How do you hold on to a protein by the exposed edge of a β-sheet? The backbone there needs hydrogen-bond partners, while the greasy side chains of a neighbouring helix need cover from water, and a binder must offer both at once. That is the problem posed by our target, a DUF3240 domain-containing protein from Marinicella.

Here is the target: MNDPQLLTIIIPLSMKNTLVDVLMAYQDISGFTMTKVAGFSRRHSQYNIKEQVAGYQNFFRIEVALSRVQVKPLLQHLCQFKDRFPLRYWLLPLTDTGVIDPDSDCQAMDQDLPQSEDHHITKDSN

And here is the starting minibinder, 69 residues long: PPPRIVGRLVEPLPDGRRLVYTFYEIDGSDRMVVRSVVTDDDDDDDPDTYNYRFYPIEEAERYRRRLAQ

Computed backbone of the complex, before any changes:
């Protein structure tokens, strides 16, 4: 991966299903993580009633590792699926990124799945 | 069309929690998506963290069969 970046996007809970479906269908990434977080926003008028009482809002933090050239196309793609709530994002350059594969005996492959159990889900298509 | 669930597997963890894998087919894609979560129950609205990884269909199917044992 050339010039790797960590793209972080903060989404409201109401956008979870839509944005996750969009990301799952997006062909140019290898995956993402989503973590529930509590956040405070200066735009309190966007809080629901429970959040206005509690003084914070629940969000999801989405993290995608991708190359620098992939960032703008993904952000442009996401623009078509947002609602009225603006999506905050930021980029962090990564020194490196990779996969630690305990199955490969330090001969790590492009396997994002856990180790040698892969052959149990193989359909012989040959 | 939205991603379609084609499989779900649950593995118990030593601490009493469960690792839940959900396999999705994506229309028009040569890849599947595997969601992994750790949870105390079957309600996936409780997990704090969700991991989504994209695999070629053949690799994801091999992985699914292996986990089903």
């Amino acid at each position: 991966m050339n010039d790797p970046q960590l793209l972080t996007i903060i989404i409201p809970l109401s956008m979870k299903n839509t944005l996750v479906d969009v990301l799952m269908a997006y062909q140019d990434i290898s995956g993402f993580t989503m973590t529930k977080v509590a956040g405070f926003s200066r735009r309190h008028s966007q809080y629901n009633i429970k959040e206005q009482v509690a003084g914070y809002q629940n969000f999801f933090r989405i993290e995608v590792a991708l190359s620098r050239v992939q960032v703008k196309p993904l952000l442009q793609h996401l623009c078509q699926f947002k609602d009225r709530f603006p999506l905050r994002y930021w980029l962090l350059p990564l020194t490196d990124t990779g996969v630690i594969d305990p199955d490969s005996d330090c001969q790590a492959m492009d396997q994002d799945l856990p180790q040698s159990e892969d052959h149990h889900i193989t359909k012989d298509s040959n | 069309p939205p991603p379609r669930i084609v499989g779900r597997l649950v593995e118990p963890l030593p601490d009493g929690r469960r690792l839940v894998y959900t396999f999705y087919e994506i229309d028009g894609s040569d890849r599947m998506v595997v969601r992994s979560v750790v949870t105390d129950d079957d309600d996936d609205d409780d997990p704090d963290t969700y991991n989504y990884r994209f695999y070629p269909i053949e690799e994801a199917e091999r992985y699914r069969r292996r986990l089903a044992q």

Every structure and effect we discuss is computed, and none has been confirmed by experiment.

At the start, the binder's D48, Y50, Y52 and F54, in and just before its fourth strand, pair backbone to backbone with target K36, M34, F32 and S30. Binder P3, Y24, I26, V33, Y52 and F54 surround M24 on the target's helix, and binder R31 reaches into the loop beyond. Each trial alters the best design so far, which we call the working design.

## Trial 1: R66L and L67A

We begin in the binder's helix, where R66 grazes target D118 and H119 and L67 has no lasting partner. If R66L and L67A are introduced, the predicted verdict for binding is impairment. Neither new residue holds the target, and the binder shifts, with its R31 gaining a hydrogen bond to the backbone of target Y26 and its D46 a salt bridge to target K36. Those gains do not explain the decline. We keep the starting design.

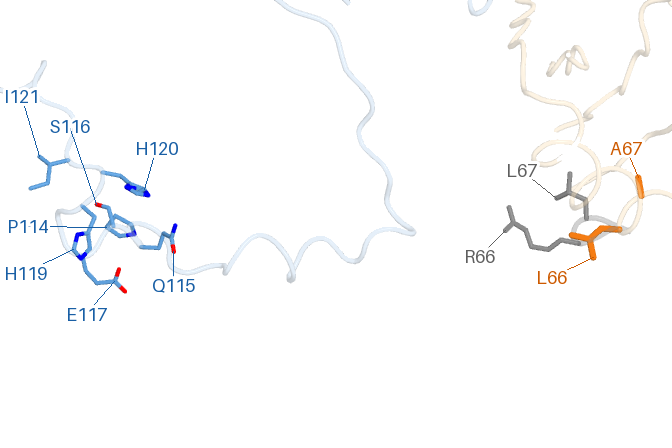
R66L and L67A, with old side chains in gray, new ones in orange, and target residues including E117, H119 and H120 in blue. In every panel, a dashed line is a polar contact in that particular model; the discussion ignores those that don't recur across predictions.

## Trial 2: Y50W

On the binder's fourth strand, Y50 pairs with target M34 and rests against it. With Y50W, binding is expected to stay level with the working design. Tryptophan keeps those contacts and also reaches target K36 and F60, while the pose shifts and binder D46 forms a salt bridge with K36. Covering more surface seems insufficient by itself, so the change is set aside.

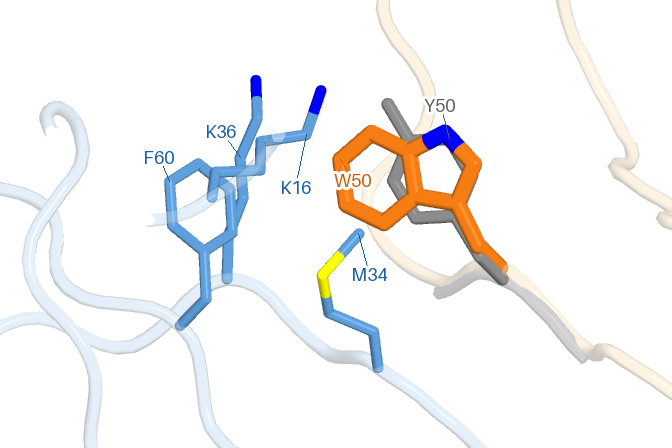
Y50W beside target K16, M34, K36 and F60.

## Trial 3: Y50W and Y63R

Now Y50W, opposite target M34, comes with Y63R, at a binder helix position with no persistent target contact. Predicted affinity improves over the working design. W50 again covers target M34, K36 and F60, and R63 forms a salt bridge with target D101. The binder shifts, its N51 hydrogen-bonding to target T33 and its E59 approaching the like charge of D101.

Since tryptophan alone is neutral, Y63R makes the difference in this background, probably by adding a charged anchor away from the strand edge. Both changes are carried forward.

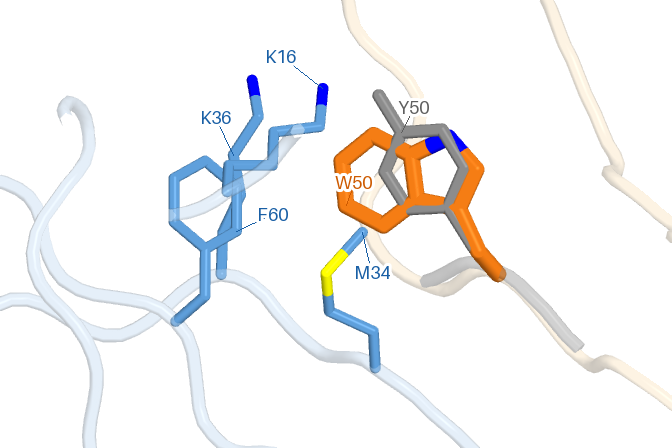
The Y50W change of this pair, with target K16, M34, K36 and F60.

## Trial 4: R53L and F54E

On the fourth strand, binder R53 lies against target V99, while F54 contacts target M24, Q27 and I29 through F32. The variant carrying R53L and F54E is predicted to associate far less readily than the working design. No reliable bound arrangement emerges, and we keep neither change. A carboxylate in a largely nonpolar site is a plausible cause, though we cannot separate the two changes.

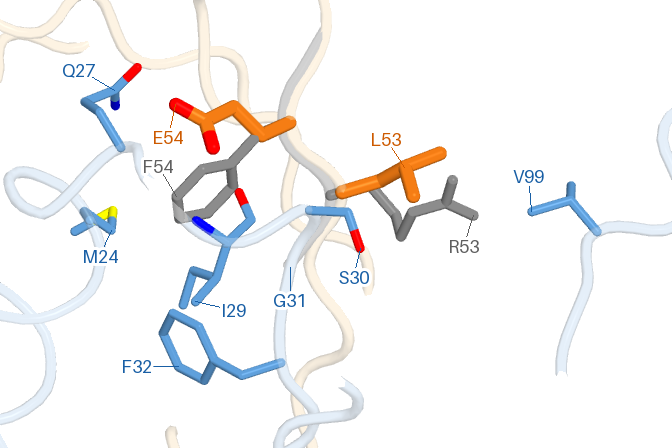
R53L and F54E laid onto the earlier pose, with target M24, Q27, I29 through F32, and V99.

## Trial 5: R31Q

R31, on the binder's third strand, leans on target Q27 and hydrogen-bonds to the backbone of target Q27 and I29. If we introduce R31Q, the computed verdict is severe impairment of binding. The binder can no longer be placed with confidence. Glutamine is shorter and uncharged, and probably cannot span the loop's carbonyls as arginine does. R31 stays.

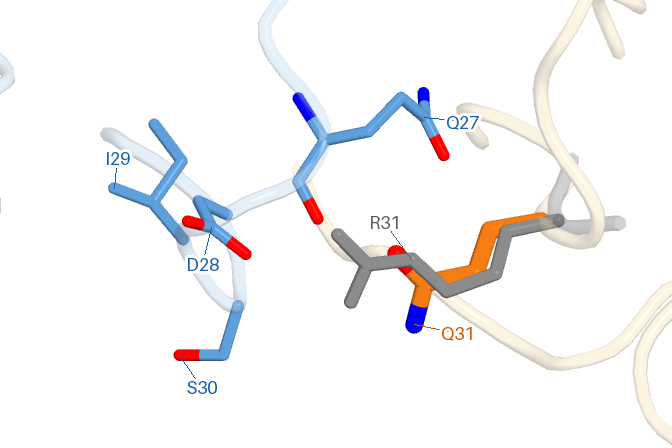
R31Q superimposed on the earlier pose, beside target Q27, D28, I29 and S30.

## Trial 6: D46L and R63A

Binder D46, in a loop, makes a salt bridge with target K36, and binder R63 makes another with target D101. Once D46L and R63A are in place, binding is expected to decrease relative to the working design. Leucine only brushes K36, alanine finds no partner, and a bridge from binder R66 to target D103 also disappears. Lost charge pairing is the likely reason, in keeping with trial 3, although either change could contribute. Both are dropped.

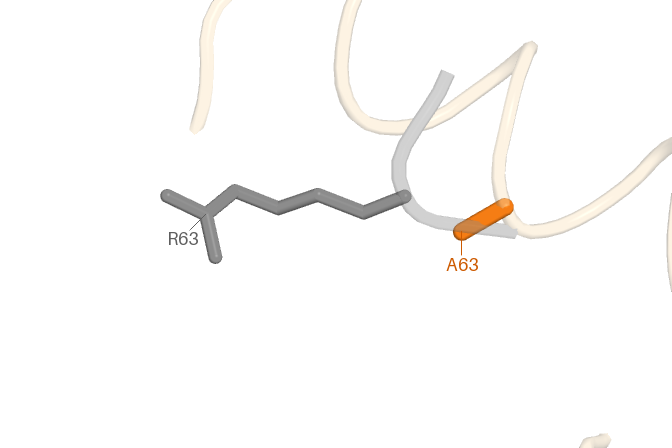
R63A, with the old binder laid onto the new pose and no target residue near enough to draw.

## Trial 7: R53T

Here we make R53T alone, at the binder strand position that meets target V99. Predicted affinity shows no real departure from the working design. Threonine leaves V99 and lightly touches target S30 and G31. The V99 contact thus looks dispensable, which points suspicion in trial 4 toward F54E, though threonine is not leucine. We retain R53.

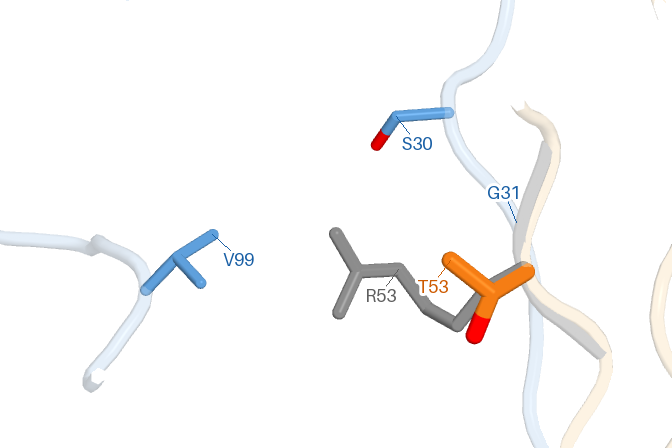
R53T with target S30, G31 and V99.

## Trial 8: D46E

D46E lengthens by one carbon the binder side chain that pairs with target K36. This variant is modelled to associate about as readily as the working design. Glutamate preserves the salt bridge, while binder N51 loses its hydrogen bond to target T33. A loop facing a flexible lysine can presumably accommodate either length. The working design stands.

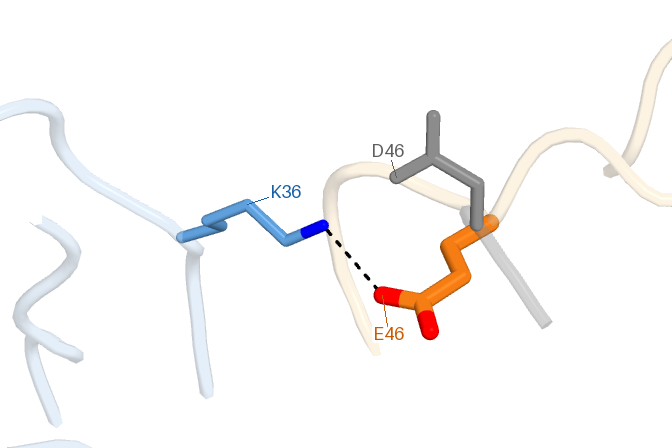
D46E with target K36.

## Trial 9: P3G

Near the binder's amino terminus, P3 sits against D21 and M24 of the target's helix. If P3G is introduced, the prediction for binding is essentially no change. Glycine makes no lasting contact, but binder P2 moves onto D21, which may compensate. We stay with proline.

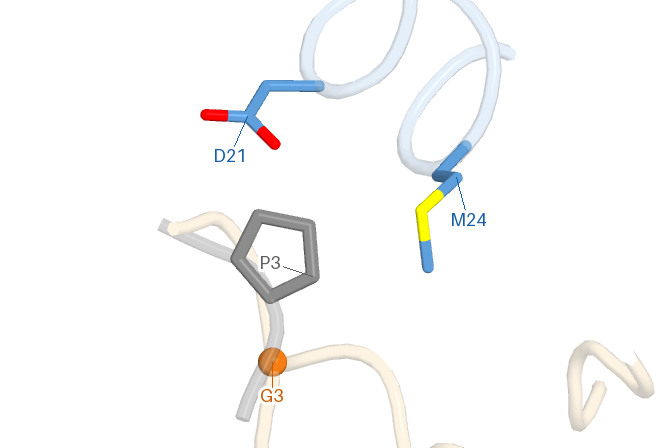
P3G with target D21 and M24.

## Trial 10: I26V and S29V

In one binder loop, I26 covers target M24 and A25, and S29 touches and hydrogen-bonds to target Q27. With I26V and S29V together, binding is expected to fall far below that of the working design. There is no trustworthy pose to inspect. One change trims a nonpolar contact and the other removes a hydroxyl, so either or both could be responsible. Neither is kept.

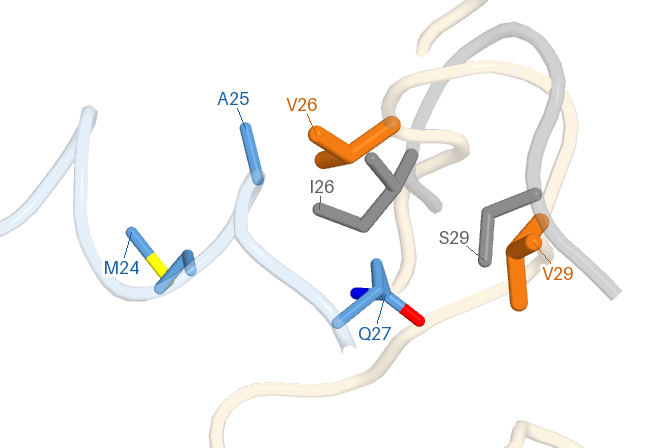
I26V and S29V laid onto the earlier pose, with target M24, A25 and Q27.

## Trial 11: F54Y and R66K

Binder F54 nestles between target M24 and the strand edge, while helix residue R66 of the binder makes a salt bridge with target D103. For F54Y with R66K, computed affinity declines steeply from the working design, and the complex becomes uncertain. Tyrosine's hydroxyl may lack room or a partner, or lysine may pair less well with D103. Both changes look conservative, yet we must discard the pair.

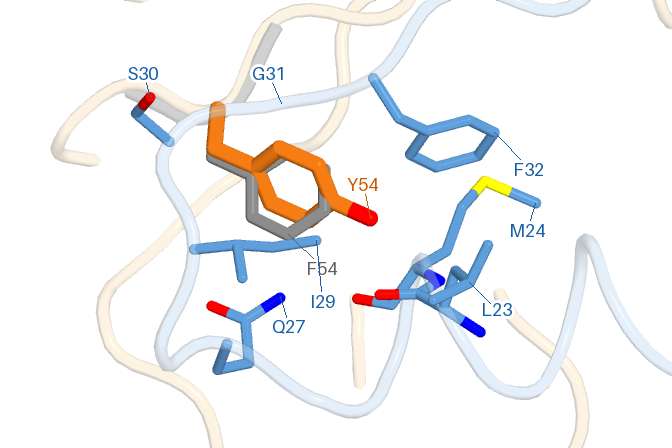
F54Y superimposed on the earlier pose, among target L23, M24, Q27 and I29 through F32.

## Trial 12: T49Y

T49, on the binder's fourth strand, only skims target T33, M34 and T35. The T49Y variant is predicted to associate about as readily as the working design. The ring settles against T33, while binder N51 loses its hydrogen bond to that same residue. One contact may simply replace the other, and we keep threonine.

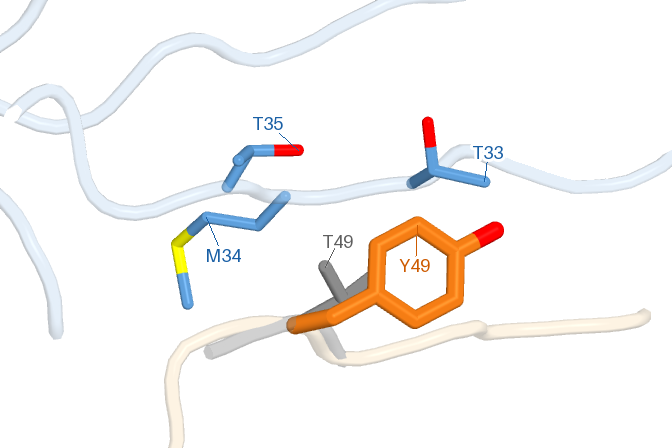
T49Y with target T33, M34 and T35.

## Trial 13: W50E and F54I

Binder W50 covers target M34, K36 and F60, and binder F54 spans target M24, Q27 and I29 through F32. For W50E with F54I, predicted affinity hardly departs from the working design.

Both backbone pairings survive. E50 trades its packing for a salbridge-forming position beside target K16, I54 still contacts target I29, S30 and G31, and binder R62 gains a salt bridge to target D103. The two new charge pairs may offset the lost packing. Neither position seems to require a ring, at least in this combination, but the changes are not adopted.

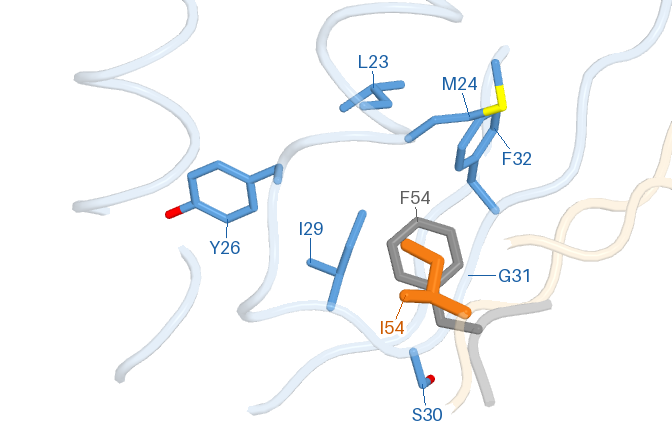
F54I among target L23, M24, Y26 and I29 through F32.

## Trial 14: I26V and R31F

Binder I26 rests on target M24 and A25, and binder R31 holds the backbone of target Q27 and I29. If I26V and R31F are introduced, the predicted verdict is a large impairment of binding, with no dependable placement of the binder. Phenylalanine cannot donate arginine's hydrogen bonds, which would fit trial 5, but I26V may also contribute. We keep neither.

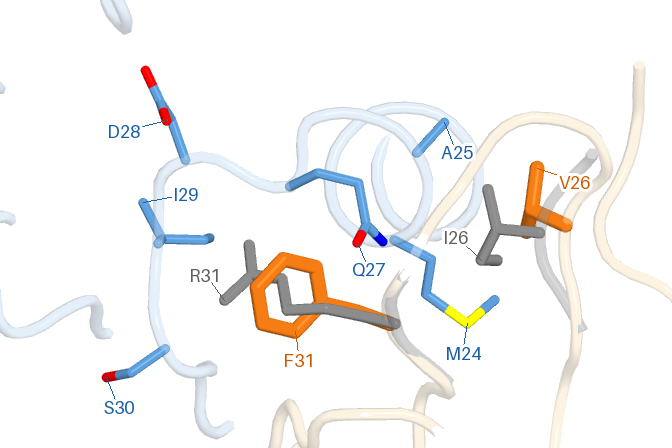
I26V and R31F laid onto the earlier pose, with target M24, A25 and Q27 through S30.

## Trial 15: I26F and N51K

I26F enlarges the binder residue over target M24 and A25, and N51K replaces the strand residue that hydrogen-bonds to target T33. Once both are made, binding is expected to drop sharply relative to the working design. No convincing complex forms. The ring may crowd the target's helix, or lysine may fit poorly beside the strand. Losing the N51 hydrogen bond is unlikely to be enough, since trials 8 and 12 tolerate that. Both changes are left behind.

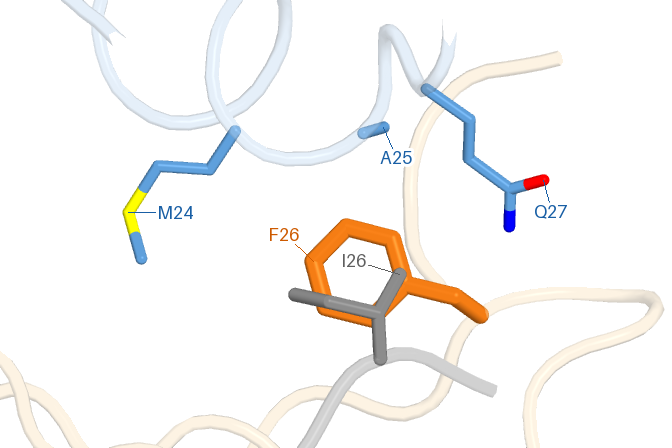
I26F with target M24, A25 and Q27.

## Trial 16: P47A

P47, in the loop leading into the binder's fourth strand, makes only glancing contact with target K36. With P47A, predicted affinity improves over the working design. Alanine touches K36 just as lightly, while binder R31 gains a hydrogen bond to the backbone of target Y26. The local contacts do not explain the gain, though releasing proline's backbone constraint might let the strand settle better. We carry the change forward.

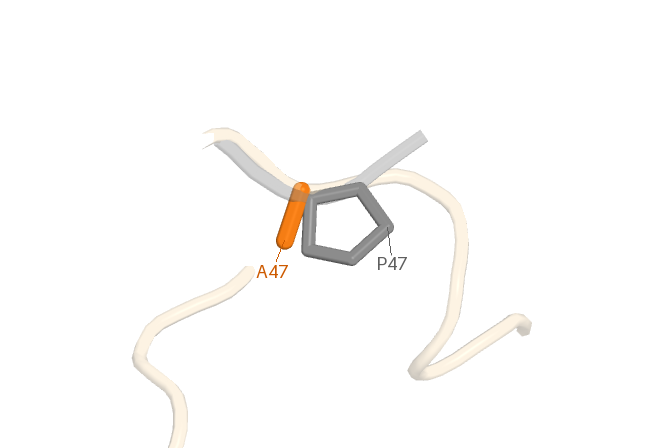
P47A, with no target residue close enough to be drawn.

## What this target wants

The best design overall carries P47A, Y50W and Y63R. Its interface is modelled with confidence, and it is predicted to bind better than the start.

Here is its sequence: PPPRIVGRLVEPLPDGRRLVYTFYEIDGSDRMVVRSVVTDDDDDDDADTWNYRFYPIEEAERRRRRLAQ

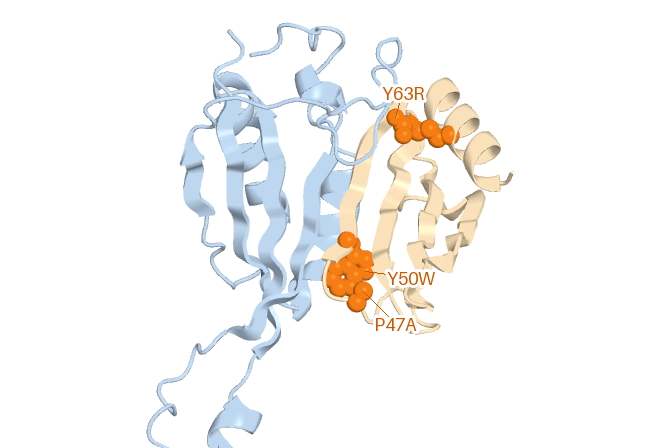
The whole final complex, with the target pale blue, the binder pale orange, and the side chains from P47A, Y50W and Y63R as orange spheres.

The predictions favor a binder whose positions 48, 50, 52 and 54 pair with the target's strand edge, and whose Y24, I26, V33, Y52 and F54 give target M24 nonpolar cover. They favor arginine at binder position 31, donating hydrogen bonds to the target's loop backbone, and alanine over proline at 47. Arginine at 63 helps alongside W50, perhaps through the target's acidic D101, although that bridge is not among the final model's main contacts.

Binder positions 3, 46, 49 and 53 each tolerate the single change tried there, and position 50 accepts either aromatic residue tested or, together with F54I, glutamate. The predictions argue most directly against replacing R31. On the less certain evidence of paired changes, they also discourage adding polarity at binder position 54, resizing I26, and stripping away the charged residues that face target K36, D101 and D103.